Fitting a nanobody to a Flavobacterium TlpA protein

A methionine at the very start of the target chain sits among greasy strand residues, near a loop with back-to-back prolines. This patch belongs to a TlpA family protein disulfide reductase from Flavobacterium, possibly a single domain of it, and our binder is a nanobody. Every structure and outcome here is a computed prediction, with no lab measurement behind it.

The target sequence: MFINFWATWCPPCIAEMPSFQNLYANYQDKIIFLFVTTDSFEKANTFMNKENLTLPVYQSITNPPLEMESSTIPATFLIDKQGNIVLAKIGTANWNSDSFRGKLDQLLKK

The starting nanobody: DVQLQASGGGSVQAGGSLRLSCVASQNISSNNLMGWYRQVPGSQRERVALILSGWGFSAGSVEGRFTISRDNAKNSIYLQMNNLKPEDSAVYYCRAFANGGYWGQGTQVTVSS

The predicted pose of the binder on its target:
């Protein structure tokens, strides 16, 4: 499961979204993707349409667990099939790199 | 294997509320990721909520009207559905993701305008 915390007012979050869109296109059938925002659904959906993005938007019902809590966005967590955090990244990254996709492919084999 | 039983569906007027229940046959504390899905005839199942341990998420498509919760002591997850709309009419399924995933039997929700 792949969890990204973002907001429409967050330029570093927006900067990484093209790489997320490419990753989502290749892994959406194998991985659950949650693009979690505190923005309203209307605001987030309008943003996605304007940017020609199809990333699945979610809202958190409760506060994150302490180990996933961050005062800074973008923040990204990768959670394995057992519910363990296997990656935590604060800040922007290239999510469609060969190195990262190789890591995802290994985790999917488990 | 975990057996899942979903219940609580029924007919309700628009603006009404329903609470779905999903009871597992075994202790669910080891099944960290669980969720609720819905399906209308001719469409794929749509994910509407997830819970990771005690951390719940609501899909943007339900606009904050649905709340997932978990009670490990009762081996259950729940879906509180508020301000229901006719487009929420579907068969609702619960799922556990451990060991390749398990689905519950569906429960029909019908919302009349």

Numbering runs sequentially along each chain, without an antibody scheme. Most initial contact comes from the binder's CDR2 loop and nearby framework, where G56, S58 and G60 pair backbones with target I61, Q59 and V57. In each round, a script makes swaps in the parent sequence, meaning the best design so far.

Round one is G56N, and honestly, the predicted binding looks like a wash. The CDR2 glycine's backbone pairing with target I61 gives way to backbone hydrogen bonds with S60 and T62, and the asparagine leans on T62. Binder A59 loses touch with target Y58. The trade seems even, and the parent stays.

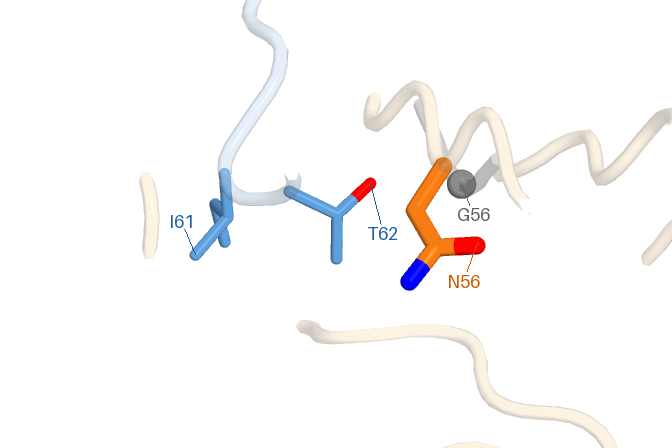
G56N near target I61 and T62, with the old side chain gray, the new one orange and target residues blue. The close-ups each come from a single predicted structure, whose polar contacts are dashed; the text counts only contacts that most of the models share.

The L52E/W55V/F57Y variant, all in CDR2, loses predicted affinity and is dropped. Binder W55 spans target I3, F5, P64, P65 and M68 and hydrogen-bonds to S60, while valine reaches only the prolines. Glutamate at 52 keeps target M1 but loses I79, and tyrosine at 57 adds S60 to its contacts with L34 and V36. Shrinking the big ring and putting charge on a greasy surface are both plausible costs.

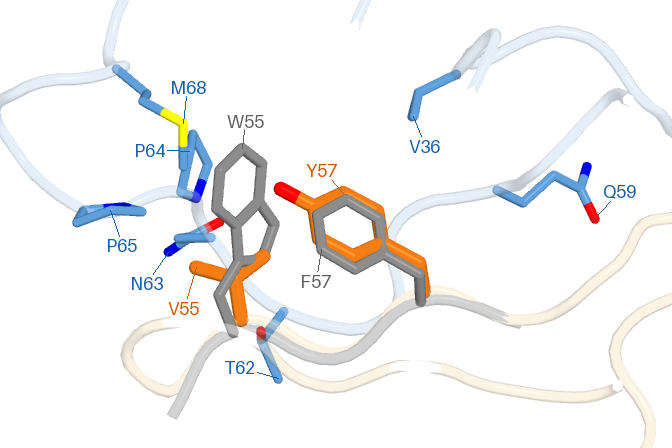
F57Y and W55V with target V36, Q59, the T62–P65 loop and M68.

W55F is predicted to bind about as tightly as the parent, which stays. Phenylalanine gives up target I3, F5, M68 and the S60 hydrogen bond, settling along T62, N63 and the prolines. Binder I68 also meets target I61. Evidently a smaller ring can make do with the loop.

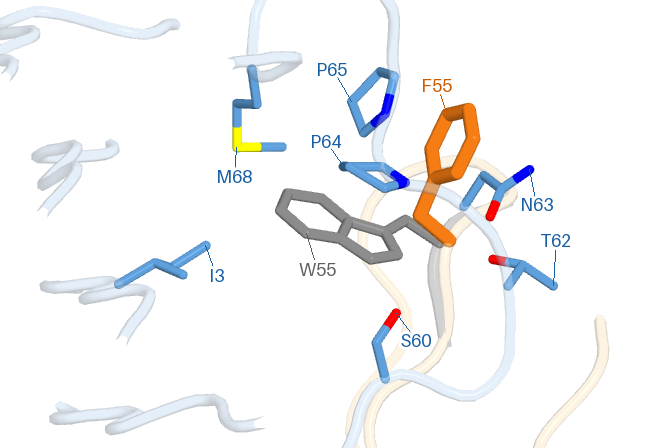
W55F with target I3, S60, the T62–P65 loop and M68.

Here is the call for S53G/G54L/S58M: predicted binding is up, making this the new parent. The contacts do little to explain it. Binder position 53 stays off the target, 54 still only grazes T62, and framework R47 loses its hydrogen bond to target Y58. Methionine at 58 keeps the serine's backbone pairing with Q59 and contact with I61. It may suit that hydrophobic neighbor better, but no swap is tested alone.

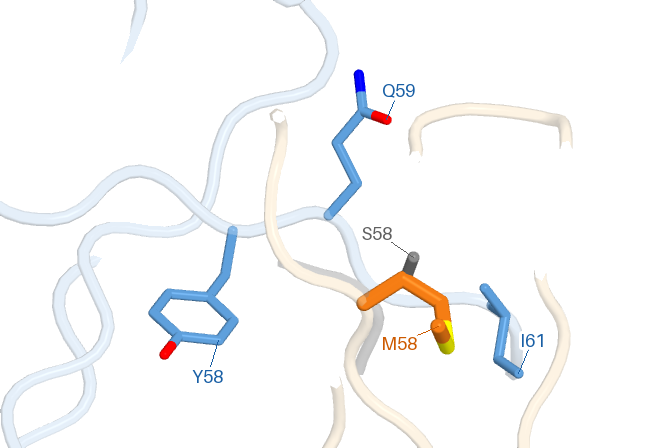
S58M beside target Y58, Q59 and I61.

With L50P/L52I/L54I, modelled binding deteriorates, so the parent stands. Proline at 50 keeps target L34 and trades I32 for Y58, isoleucine at 52 touches M1 as well as I79, and 54 remains marginal. Binder G56 loses a backbone hydrogen bond the parent makes to target T62. Proline and beta-branched residues restrict a backbone, which might unsettle CDR2.

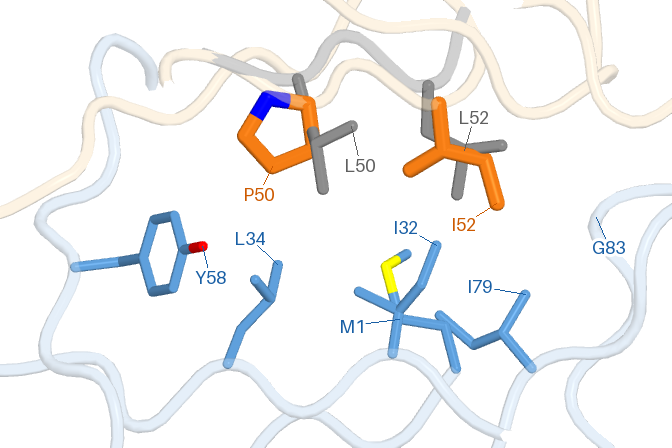
L50P and L52I among target M1, I32, L34, Y58, I79 and G83.

Honestly, L54D/G56I/M58L looks like a big step backward in the predictions, and it is discarded. Yet aspartate at 54 gains a backbone hydrogen bond with target T62, isoleucine at 56 adds packing on I61 and T62, and leucine at 58 keeps the methionine's contacts. These contacts cannot explain the drop, though a branched residue might strain a backbone shaped around glycine.

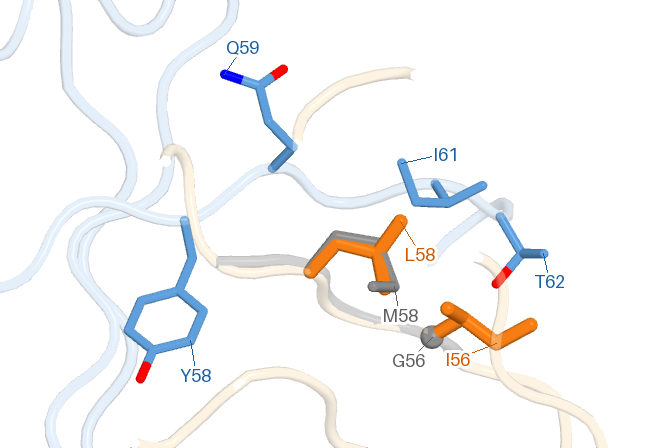
G56I and M58L along target Y58, Q59, I61 and T62.

The L52M/G56N/F97L variant loses a great deal of predicted affinity and is set aside. Methionine at 52 moves from target I79 to M1, asparagine at 56 keeps the backbone bonds and adds packing on I61 and T62, and CDR3 position 97 still rests on I32. Binder F57 loses target S60. The cause is unclear, especially since G56N alone is neutral in the starting design.

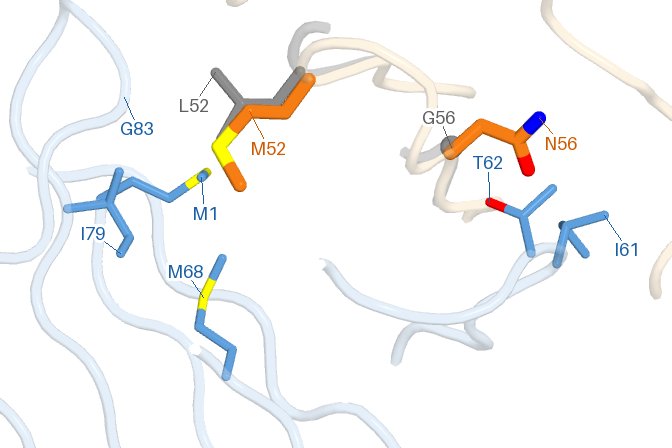
G56N and L52M with target M1, I61, T62, M68, I79 and G83.

F57W/A59M/F97S is expected to bind about as tightly as the parent and is not kept. Tryptophan at 57 holds target L34 and S60 and trades V36 for M1 and I3. Methionine at 59 only brushes Y58, where alanine sat snugly, and serine at 97 lets go of I32. Binder W55 loses its S60 hydrogen bond. Gains and losses may cancel.

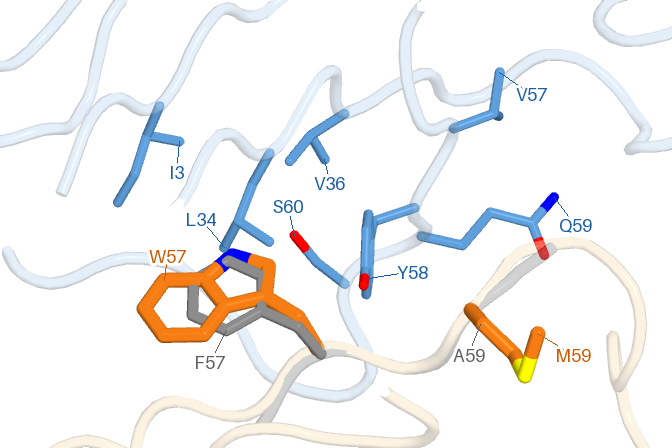
F57W and A59M over target I3, L34, V36 and V57–S60.

For W55Y/F57I/F97L, the predicted call is up, and this becomes the parent. Tyrosine at 55 loses target I3 but keeps F5, T62, the prolines, M68 and the S60 hydrogen bond, adding packing on S60 and N63. Isoleucine at 57 keeps L34 and trades V36 and S60 for Y58, leucine at 97 only skims I32 and K81, and binder R47 regains its bond to Y58. A ring with a polar tip seems suited to this partly greasy, partly polar hollow, though the three swaps share the credit.

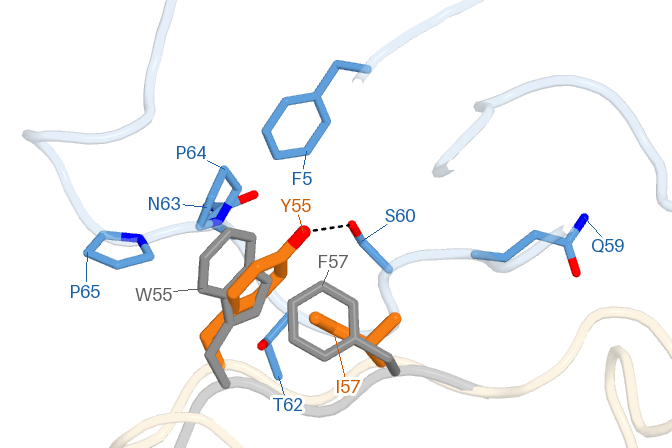
W55Y and F57I with target F5, Q59, S60 and the T62–P65 loop.

With L52W/A59Y/G100S, computed binding deteriorates sharply, and the parent is unchanged. Tryptophan at 52 spreads from target I79 onto P65, M68, G83 and I85, hydrogen-bonding to the G83 backbone. Tyrosine at 59 stays on Y58, and CDR3 position 100 loses its faint touch on K81. Meanwhile binder L54, I57 and E63 lose contacts with target T62, L34 and S40, respectively. The extra bulk may be shifting the whole fit.

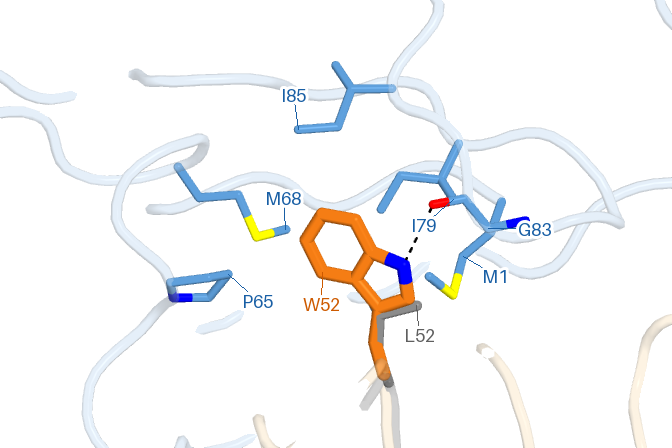
L52W among target M1, P65, M68, I79, G83 and I85.

Honestly, L33R/I57Y/M58V looks like a large predicted setback, and it goes no further. Arginine at CDR1 position 33 still lies on target M1, and valine at 58 keeps the methionine's contacts. Tyrosine at 57 leaves Y58 for I3, V36 and S60, keeping L34. Binder Y55 loses its hold on S60, and L54 its bond with T62. The two tyrosines may compete for space, although the other swaps could contribute.

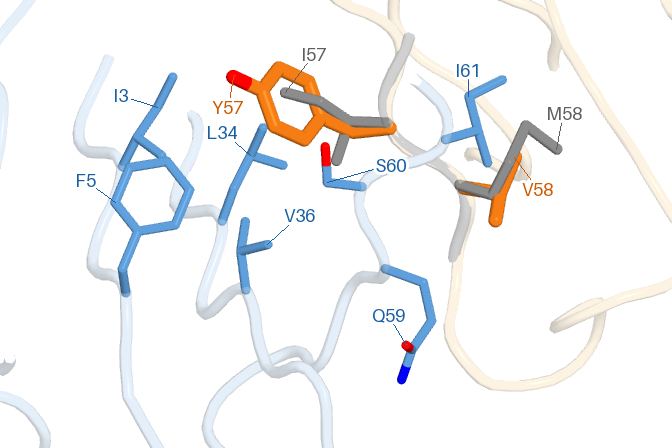
I57Y and M58V with target I3, F5, L34, V36 and Q59–I61.

The A98G variant keeps its predicted affinity and does not replace the parent. Alanine and glycine alike barely reach target K81, so this CDR3 methyl group seems to add little.

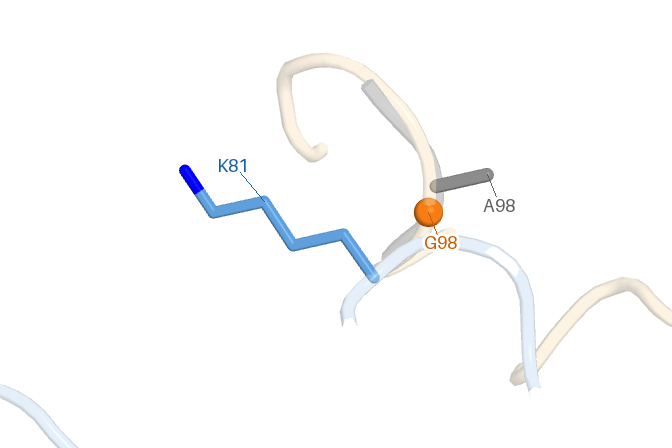
A98G near target K81.

L52F is predicted to bind about as tightly as the parent, which again stays. Phenylalanine extends from target I79 to P65, M68 and G83. There is apparently room for a ring here, but no clear reward for filling it.

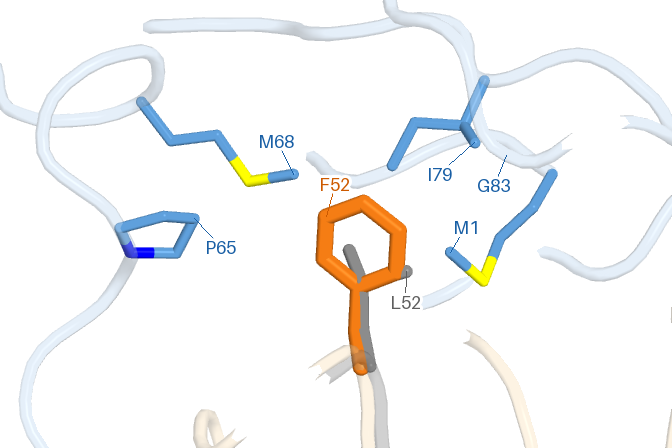
L52F among target M1, P65, M68, I79 and G83.

Here is the call for Y55P: predicted binding is far down, and the swap is rejected. The variant cannot be placed on the target with confidence. Proline removes the ring that covers target F5, the proline loop and M68, along with the S60 hydrogen bond, and it may also distort CDR2.

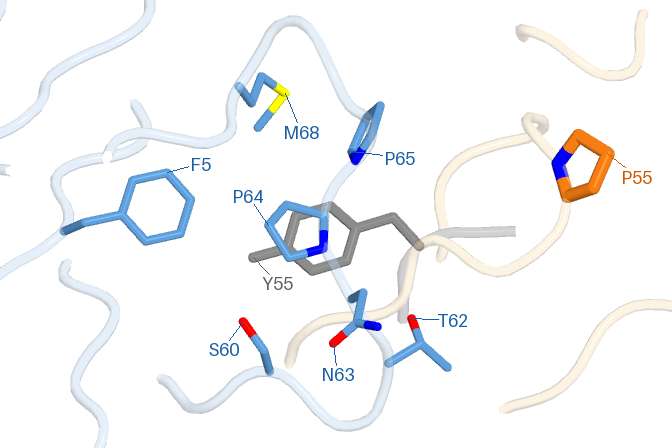
Y55P laid onto the parent's pose, with target F5, S60, the T62–P65 loop and M68.

With L50N/L54K/G56A, modelled binding falls steeply, and the parent stands. No reliable pose emerges, so the new contacts are unknown. In the parent, L50 lies on target L34, L54 and G56 make backbone bonds with T62, and G56 pairs with I61. A polar residue against L34 or a stiffer loop could be responsible.

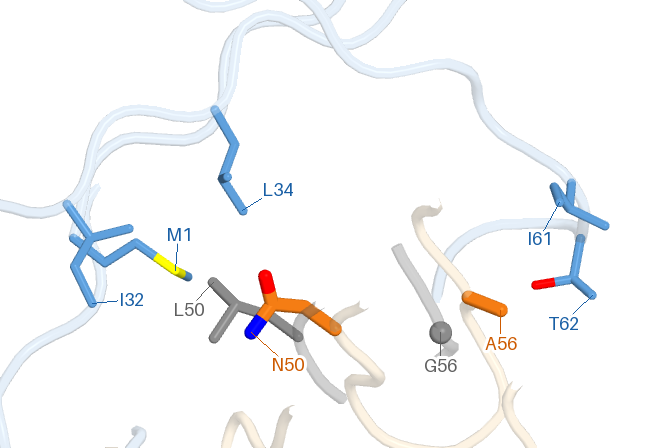
G56A and L50N with target M1, I32, L34, I61 and T62.

Honestly, the L33N mutant looks like a predicted improvement, and it becomes the parent. Leucine rests on target M1, whereas asparagine only brushes M1 and G83. Binder L52 now meets M1, while I57 leaves target L34. This swap earns the credit alone, though the contacts give no clear reason. Perhaps a polar residue suits the rim and leaves M1 to L52.

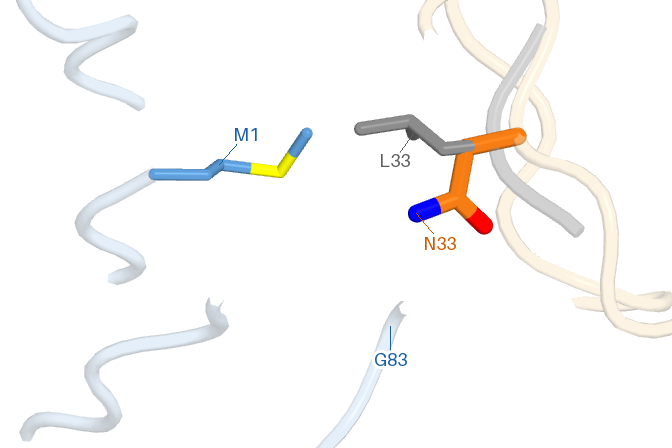
L33N near target M1 and G83.

That design is the best overall. It carries L33N/S53G/G54L/W55Y/F57I/S58M/F97L and is predicted to bind far better than the start, with a confidently modelled interface.

The final sequence: DVQLQASGGGSVQAGGSLRLSCVASQNISSNNNMGWYRQVPGSQRERVALILGLYGIMAGSVEGRFTISRDNAKNSIYLQMNNLKPEDSAVYYCRALANGGYWGQGTQVTVSS

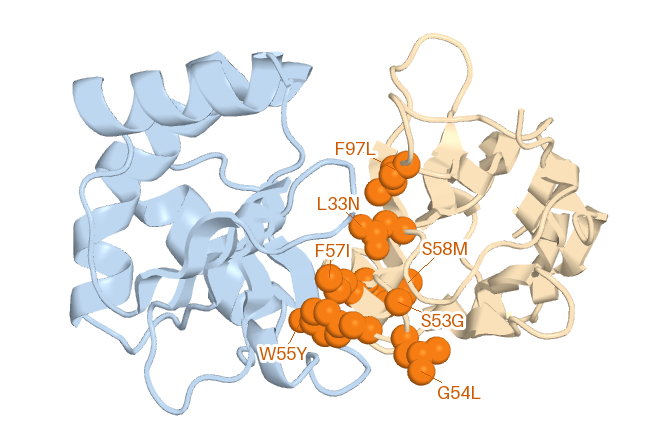
The final complex, with the target pale blue, the binder pale orange and side chains changed from the start as orange spheres.

So what does this target want? The predictions favor an aromatic residue at binder position 55, covering target F5, the proline loop and M68. The best design uses tyrosine, which also hydrogen-bonds to S60. Around it, they favor intact backbone pairing from binder G56, M58 and G60 to target I61, Q59 and V57. Moderate hydrophobic side chains fill in the rest, with binder L50 on target L34, L52 on M1, I57 and A59 on Y58, and M58 on I61. In the framework, R47 holds target I32 and Y58, and E63 holds S40, F41 and Q59. At position 33, asparagine is preferred to leucine.

The clearest thing to avoid is proline at 55. Tyrosine at 57, replacements for L50 and bulk at both 52 and 59 appear only in losing combinations, so they deserve caution without individual blame. Replacing G56 is neutral at best. Added contact alone is a poor guide here, and the predictions tend to favor designs that keep CDR2 seated along the target's strand and loop.